Q: What surface of the target does this minibinder cover?

A: The target is bacterial lactoylglutathione lyase, and the modelled site spans two helical stretches and their neighbouring loops. All structures and outcomes here are computed predictions, and none is measured.

Q: Here is the target: MRIAHVALWTADLDGLCRFWADTFGAVVGDLYESARRPGFCSRFLTLKGGPSIEVMQGPWITREVLQERQGYAHLALSLGSRKAVDAMAAQAAASGILISPARMTGDGFYEAVLKDPDGNLIEITV

And here is the 77-residue starting binder: SSGLPPREQVQRLIREDPDFGFMYPNLMRSLARADAAPSGEERRRRRRRVVEAFRPVFEDYRREHGIKFDLLEVILQ

How does F54E, in the binder's third helix, fare?

A: It ranks worse than the start. An aromatic side chain becomes an acid, but neither design has a reliable placement on the target, so contacts cannot explain the result.

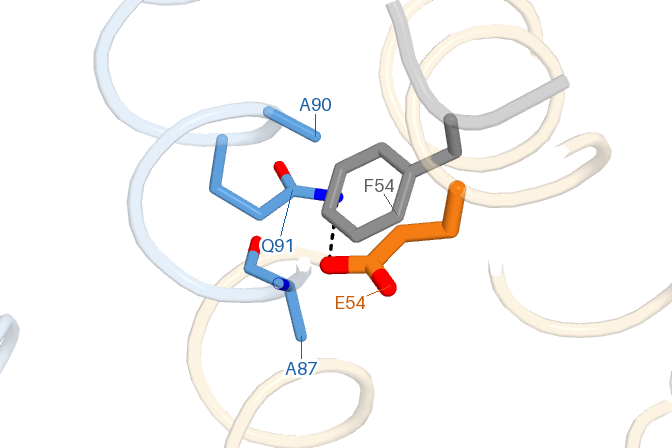
F54E near target A87, A90 and Q91, with the old side chain gray, the new one orange and target residues blue. The close-ups each come from a single predicted structure, whose polar contacts are dashed; the text follows the consensus of the predictions, so the two can differ.

Q: What about D19E, in the second helix?

A: This also ranks worse. The acid grows by one carbon, and the binder's placement stays uncertain.

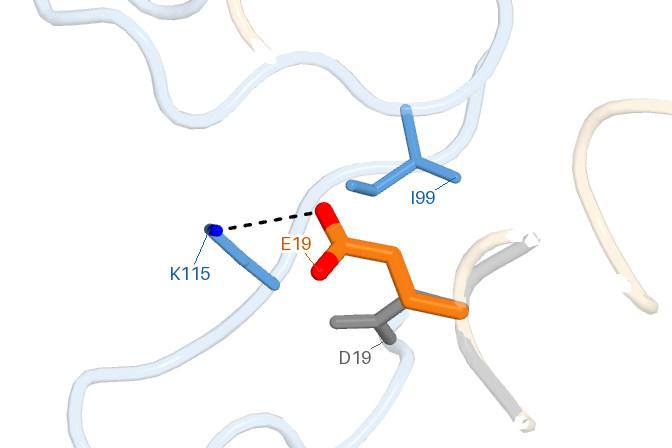
D19E near target I99 and K115, with the old binder laid onto the new pose.

Q: And D19Y/F22W, on that same helix?

A: The pair ranks worse, so the start remains the best design so far. Two large aromatic side chains bring no convincing docking.

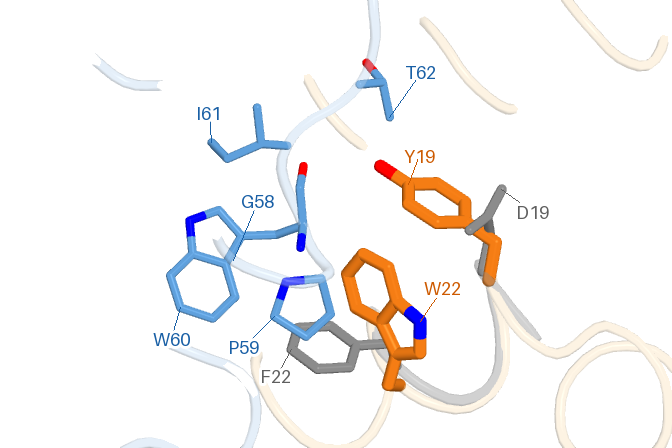
D19Y/F22W near target G58 to T62, with the old binder laid onto the new pose.

Q: What does M28L/R33A do, also in the second helix?

A: It ranks better and is carried forward. The binder now adopts a defined pose, though neither new residue consistently touches the target. Removing the long, charged arginine may ease the approach, but neither mutation is tested alone.

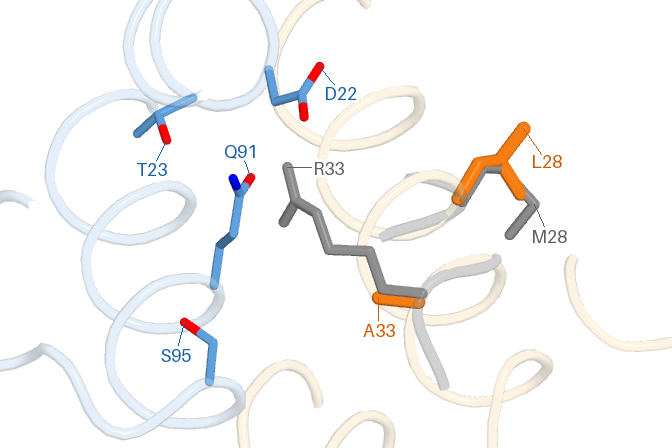
M28L/R33A with target D22, T23, Q91 and S95.

Q: How about L13W, in the first helix?

A: It ranks worse. Binder L13 has no stable contact with the target, yet tryptophan makes the pose uncertain, perhaps by disturbing the binder's own packing.

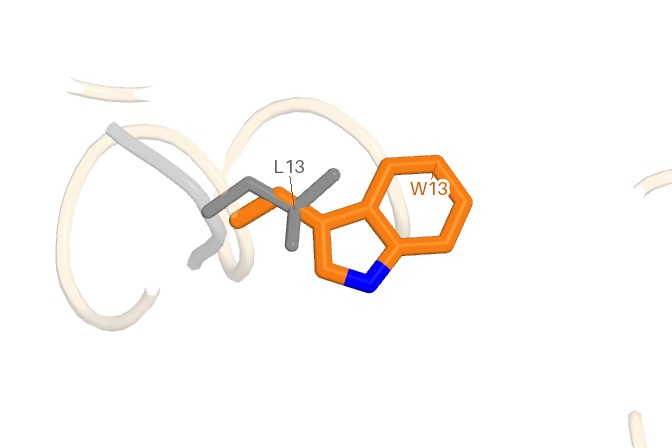
L13W, with no target residue close enough to draw.

Q: What happens with D19P/R29M?

A: That ranks far worse. Binder D19 hydrogen-bonds to target S81 and rests against K83, while binder R29 hydrogen-bonds to the backbone of target D22. Neither replacement can make those bonds, and the docking becomes unreliable.

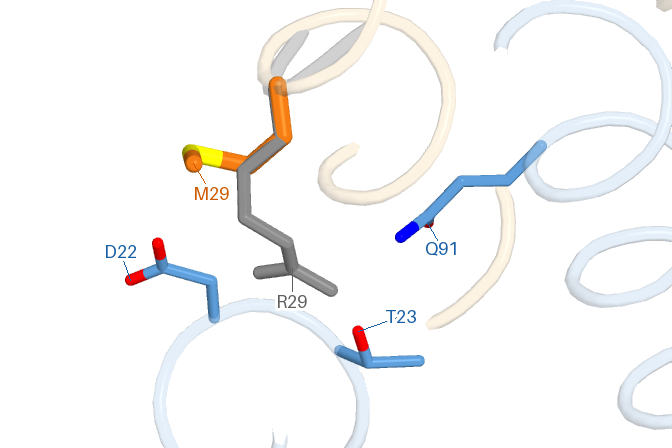
R29M near target D22, T23 and Q91, with the variant laid onto the earlier pose.

Q: And F22Y/N26P?

A: It ranks about the same and is not kept. The ring at binder position 22 shifts from target A84, A87 and M88 to S81 and A84. Proline meets target A87 and Q91, which asparagine only grazes, but binder D19 loses its hydrogen bond. Gains and losses may cancel.

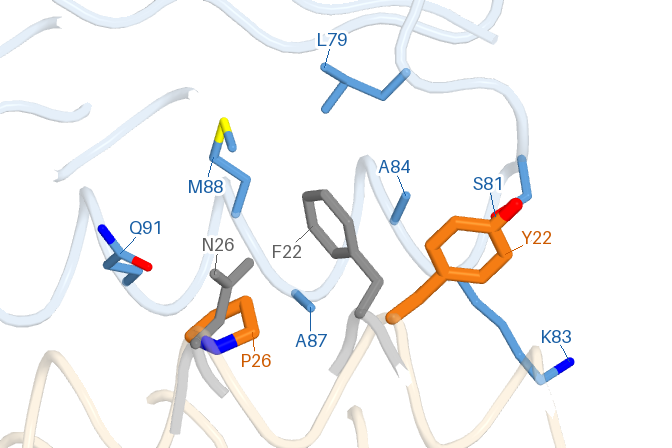
F22Y/N26P with target S81, A84, A87, M88 and Q91.

Q: What of N26E/R29Q?

A: This trial ranks far worse, with no dependable pose. It puts an acid beside the target's nonpolar A87 and M88 and removes the arginine that reaches the target backbone. Either could hurt.

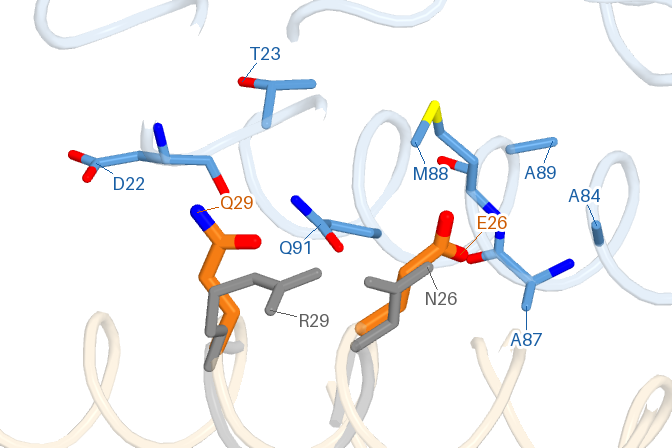
N26E/R29Q near target D22, A87, M88 and Q91, with the variant laid onto the earlier pose.

Q: How does N26L do?

A: It ranks far better and becomes the best design so far. Where asparagine only brushes the target, leucine settles against A87 and M88. A hydrophobic side chain probably covers this greasy patch more favorably than a polar amide.

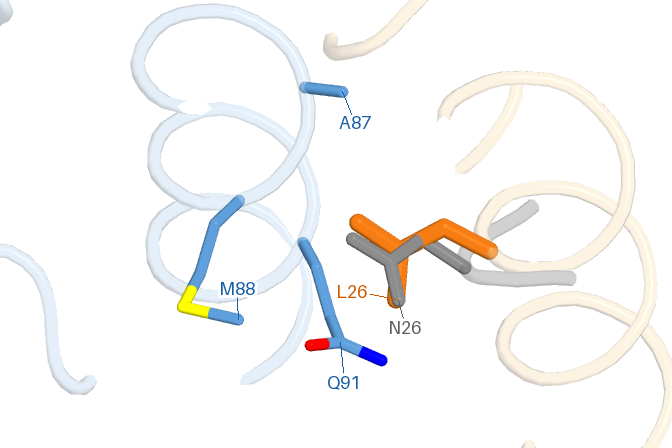
N26L with target A87, M88 and Q91.

Q: From there, what about D19Y/L26V?

A: It ranks worse. Tyrosine trades the hydrogen bond to target S81 for one to D86, and the shorter valine touches A87 and Q91 but loses M88. Contacts also shift along the binder's second and third helices, so no single cause stands out.

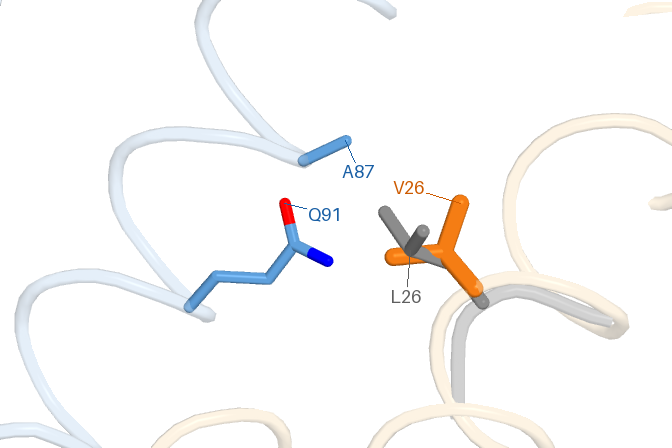
L26V near target A87 and Q91, with the old binder laid onto the new pose.

Q: And L26H/F54Q?

A: The pair ranks better, and both mutations are kept. Histidine retains target A87 and M88 and adds Q91. Glutamine replaces phenylalanine's packing against target A87, A90 and Q91 with a hydrogen bond to the A87 backbone. Elsewhere, binder F22, R29 and S30 gain contact with target L79, G25 and Q91 respectively, while binder M23 and A53 lose some packing. The credit cannot be divided between the mutations.

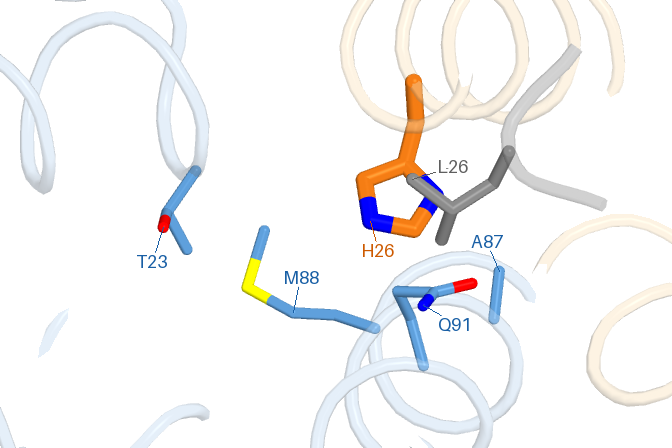
L26H with target T23, A87, M88 and Q91.

Q: What does V57L/Y61F do in the third helix?

A: The ranking is essentially unchanged, and the pair is dropped. Leucine adds target D86 to valine's contact with A87, while either ring at binder position 61 only skims target K83.

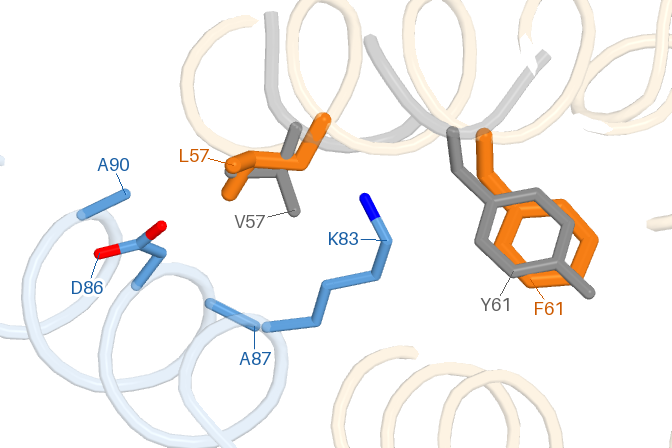
V57L/Y61F with target K83, D86, A87 and A90.

Q: What about R29M alone?

A: It ranks far worse. Binder R29 lies against G25 in a target loop, and with methionine the pose is no longer reliable. Since methionine is also long and flexible, arginine's charge or hydrogen-bonding tip probably matters.

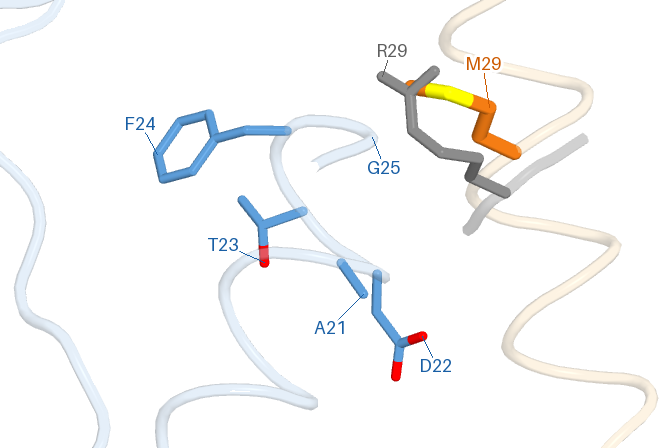
R29M with target A21 to G25.

Q: And A33L?

A: Far worse is how it ranks. Leucine touches target D22 just as alanine does, and binder R29 even gains a hydrogen bond to that residue's backbone. The contacts do not explain the drop, though crowding is possible.

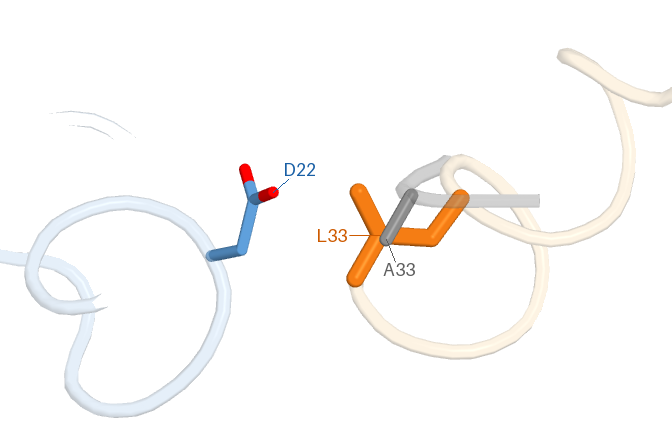
A33L beside target D22.

Q: How does H26G/R29A fare?

A: It ranks far worse, leaving the placement uncertain. The side chains that meet target A87, M88, Q91 and G25 are stripped away, and glycine may also loosen the binder's helix.

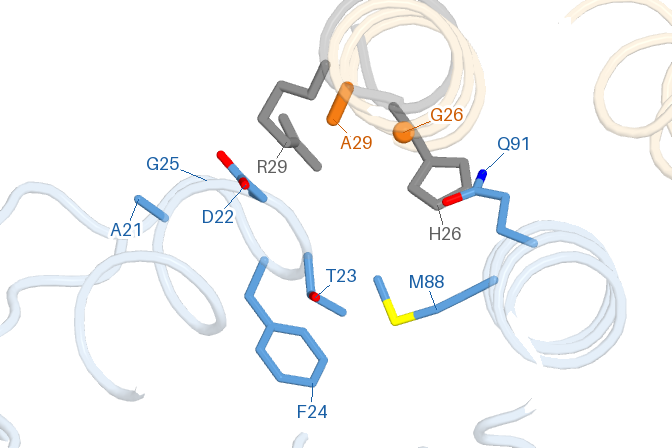
H26G/R29A with target D22, G25, M88 and Q91.

Q: What happens with A33V?

A: It ranks about level, so alanine stays. Valine touches target D22, and binder R29 gains the same backbone bond as with A33L. That bond therefore cannot account for the difference, which suggests room for a small side chain only.

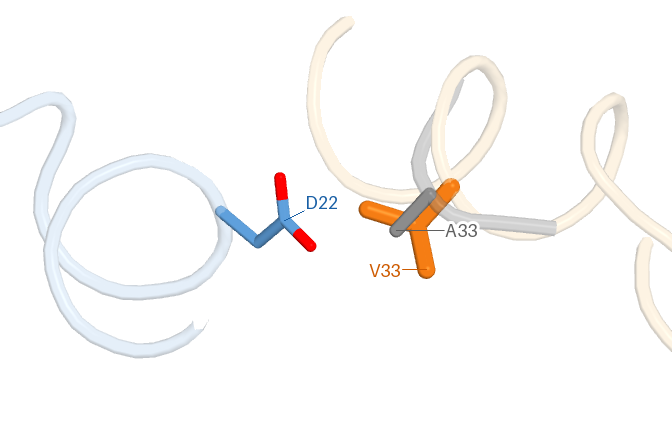
A33V beside target D22.

Q: And R29V/D60E?

A: This ranks far worse, without a settled pose. Binder D60 hardly reaches target K83, so losing arginine's contact with target G25 is the likelier cause, given the result for R29M alone.

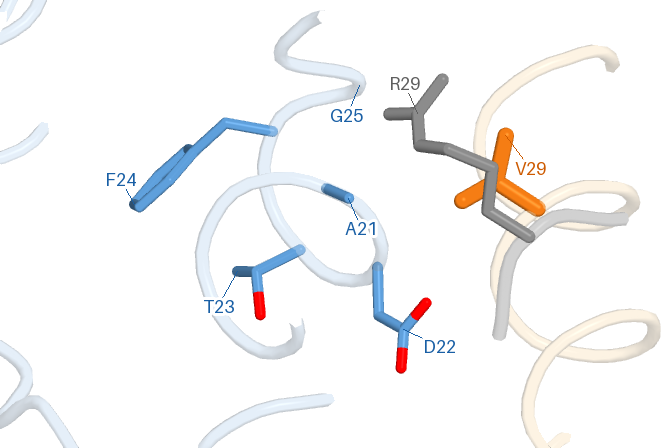
R29V with target A21 to G25.

Q: What does F22Y do by itself?

A: It ranks far worse. Phenylalanine sits against target L79 and A84, and adding a hydroxyl leaves the docking uncertain. Burying that polar group may be costly here. The earlier F22Y/N26P tolerates it, but in a different background, with the ring beside polar target S81.

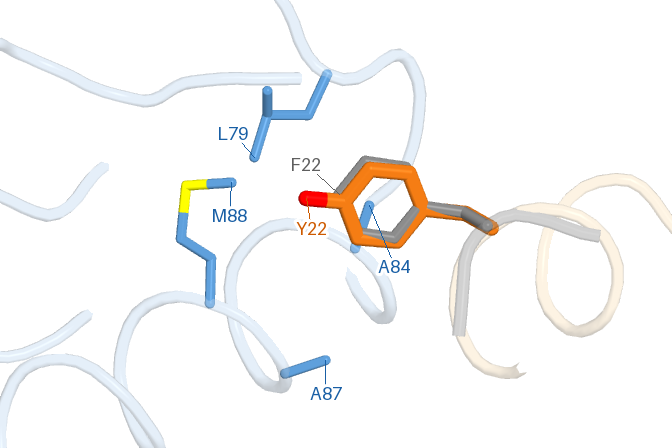
F22Y with target L79, A84, A87 and M88.

Q: How about F22I/D60S?

A: It too ranks far worse, with no trustworthy placement. Branched isoleucine may fit target L79 and A84 less well than a flat ring, although removing the acid near target K83 could contribute.

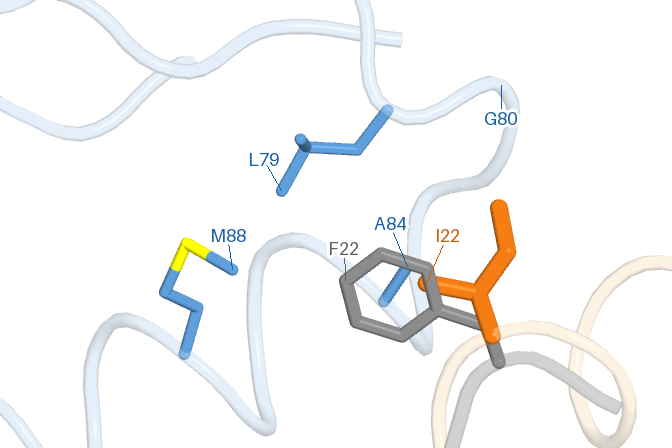
F22I with target L79, G80, A84 and M88.

Q: Which design is best overall?

A: The one carrying N26H/M28L/R33A/F54Q. It ranks far better than the start, and its predicted interface is moderately confident.

Its sequence is: SSGLPPREQVQRLIREDPDFGFMYPHLLRSLAAADAAPSGEERRRRRRRVVEAQRPVFEDYRREHGIKFDLLEVILQ

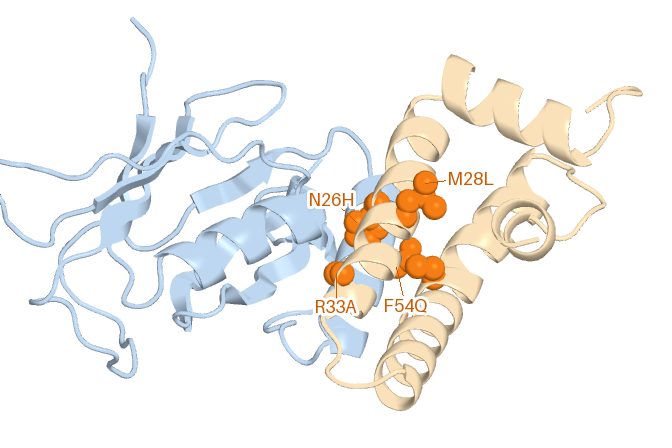
The final complex, with the target pale blue, the binder pale orange and side chains that differ from the start as orange spheres.

Q: So what does this target want from a binder?

A: The predictions favor an interface built from the binder's second and third helices. On the second, they favor D19 to hydrogen-bond with target S81, phenylalanine at 22 against target L79 and A84, and arginine at 29 beside target G25. Binder position 26 does best covering target A87 and M88, as leucine or as histidine paired with binder Q54. Position 33 suits something small, alanine or valine.

On the third helix, binder Q54 bonds to the backbone of target A87. Binder R49, V50 and V57 rest against target A94, Q91 and A87 respectively, and binder E64 forms a salt bridge with target K83, though no trial isolates these contacts.

The predictions argue against replacing binder R29, placing leucine at 33 or adding a hydroxyl to F22 in this final setting. Acids at 26 or 54 also look unpromising, on weaker evidence.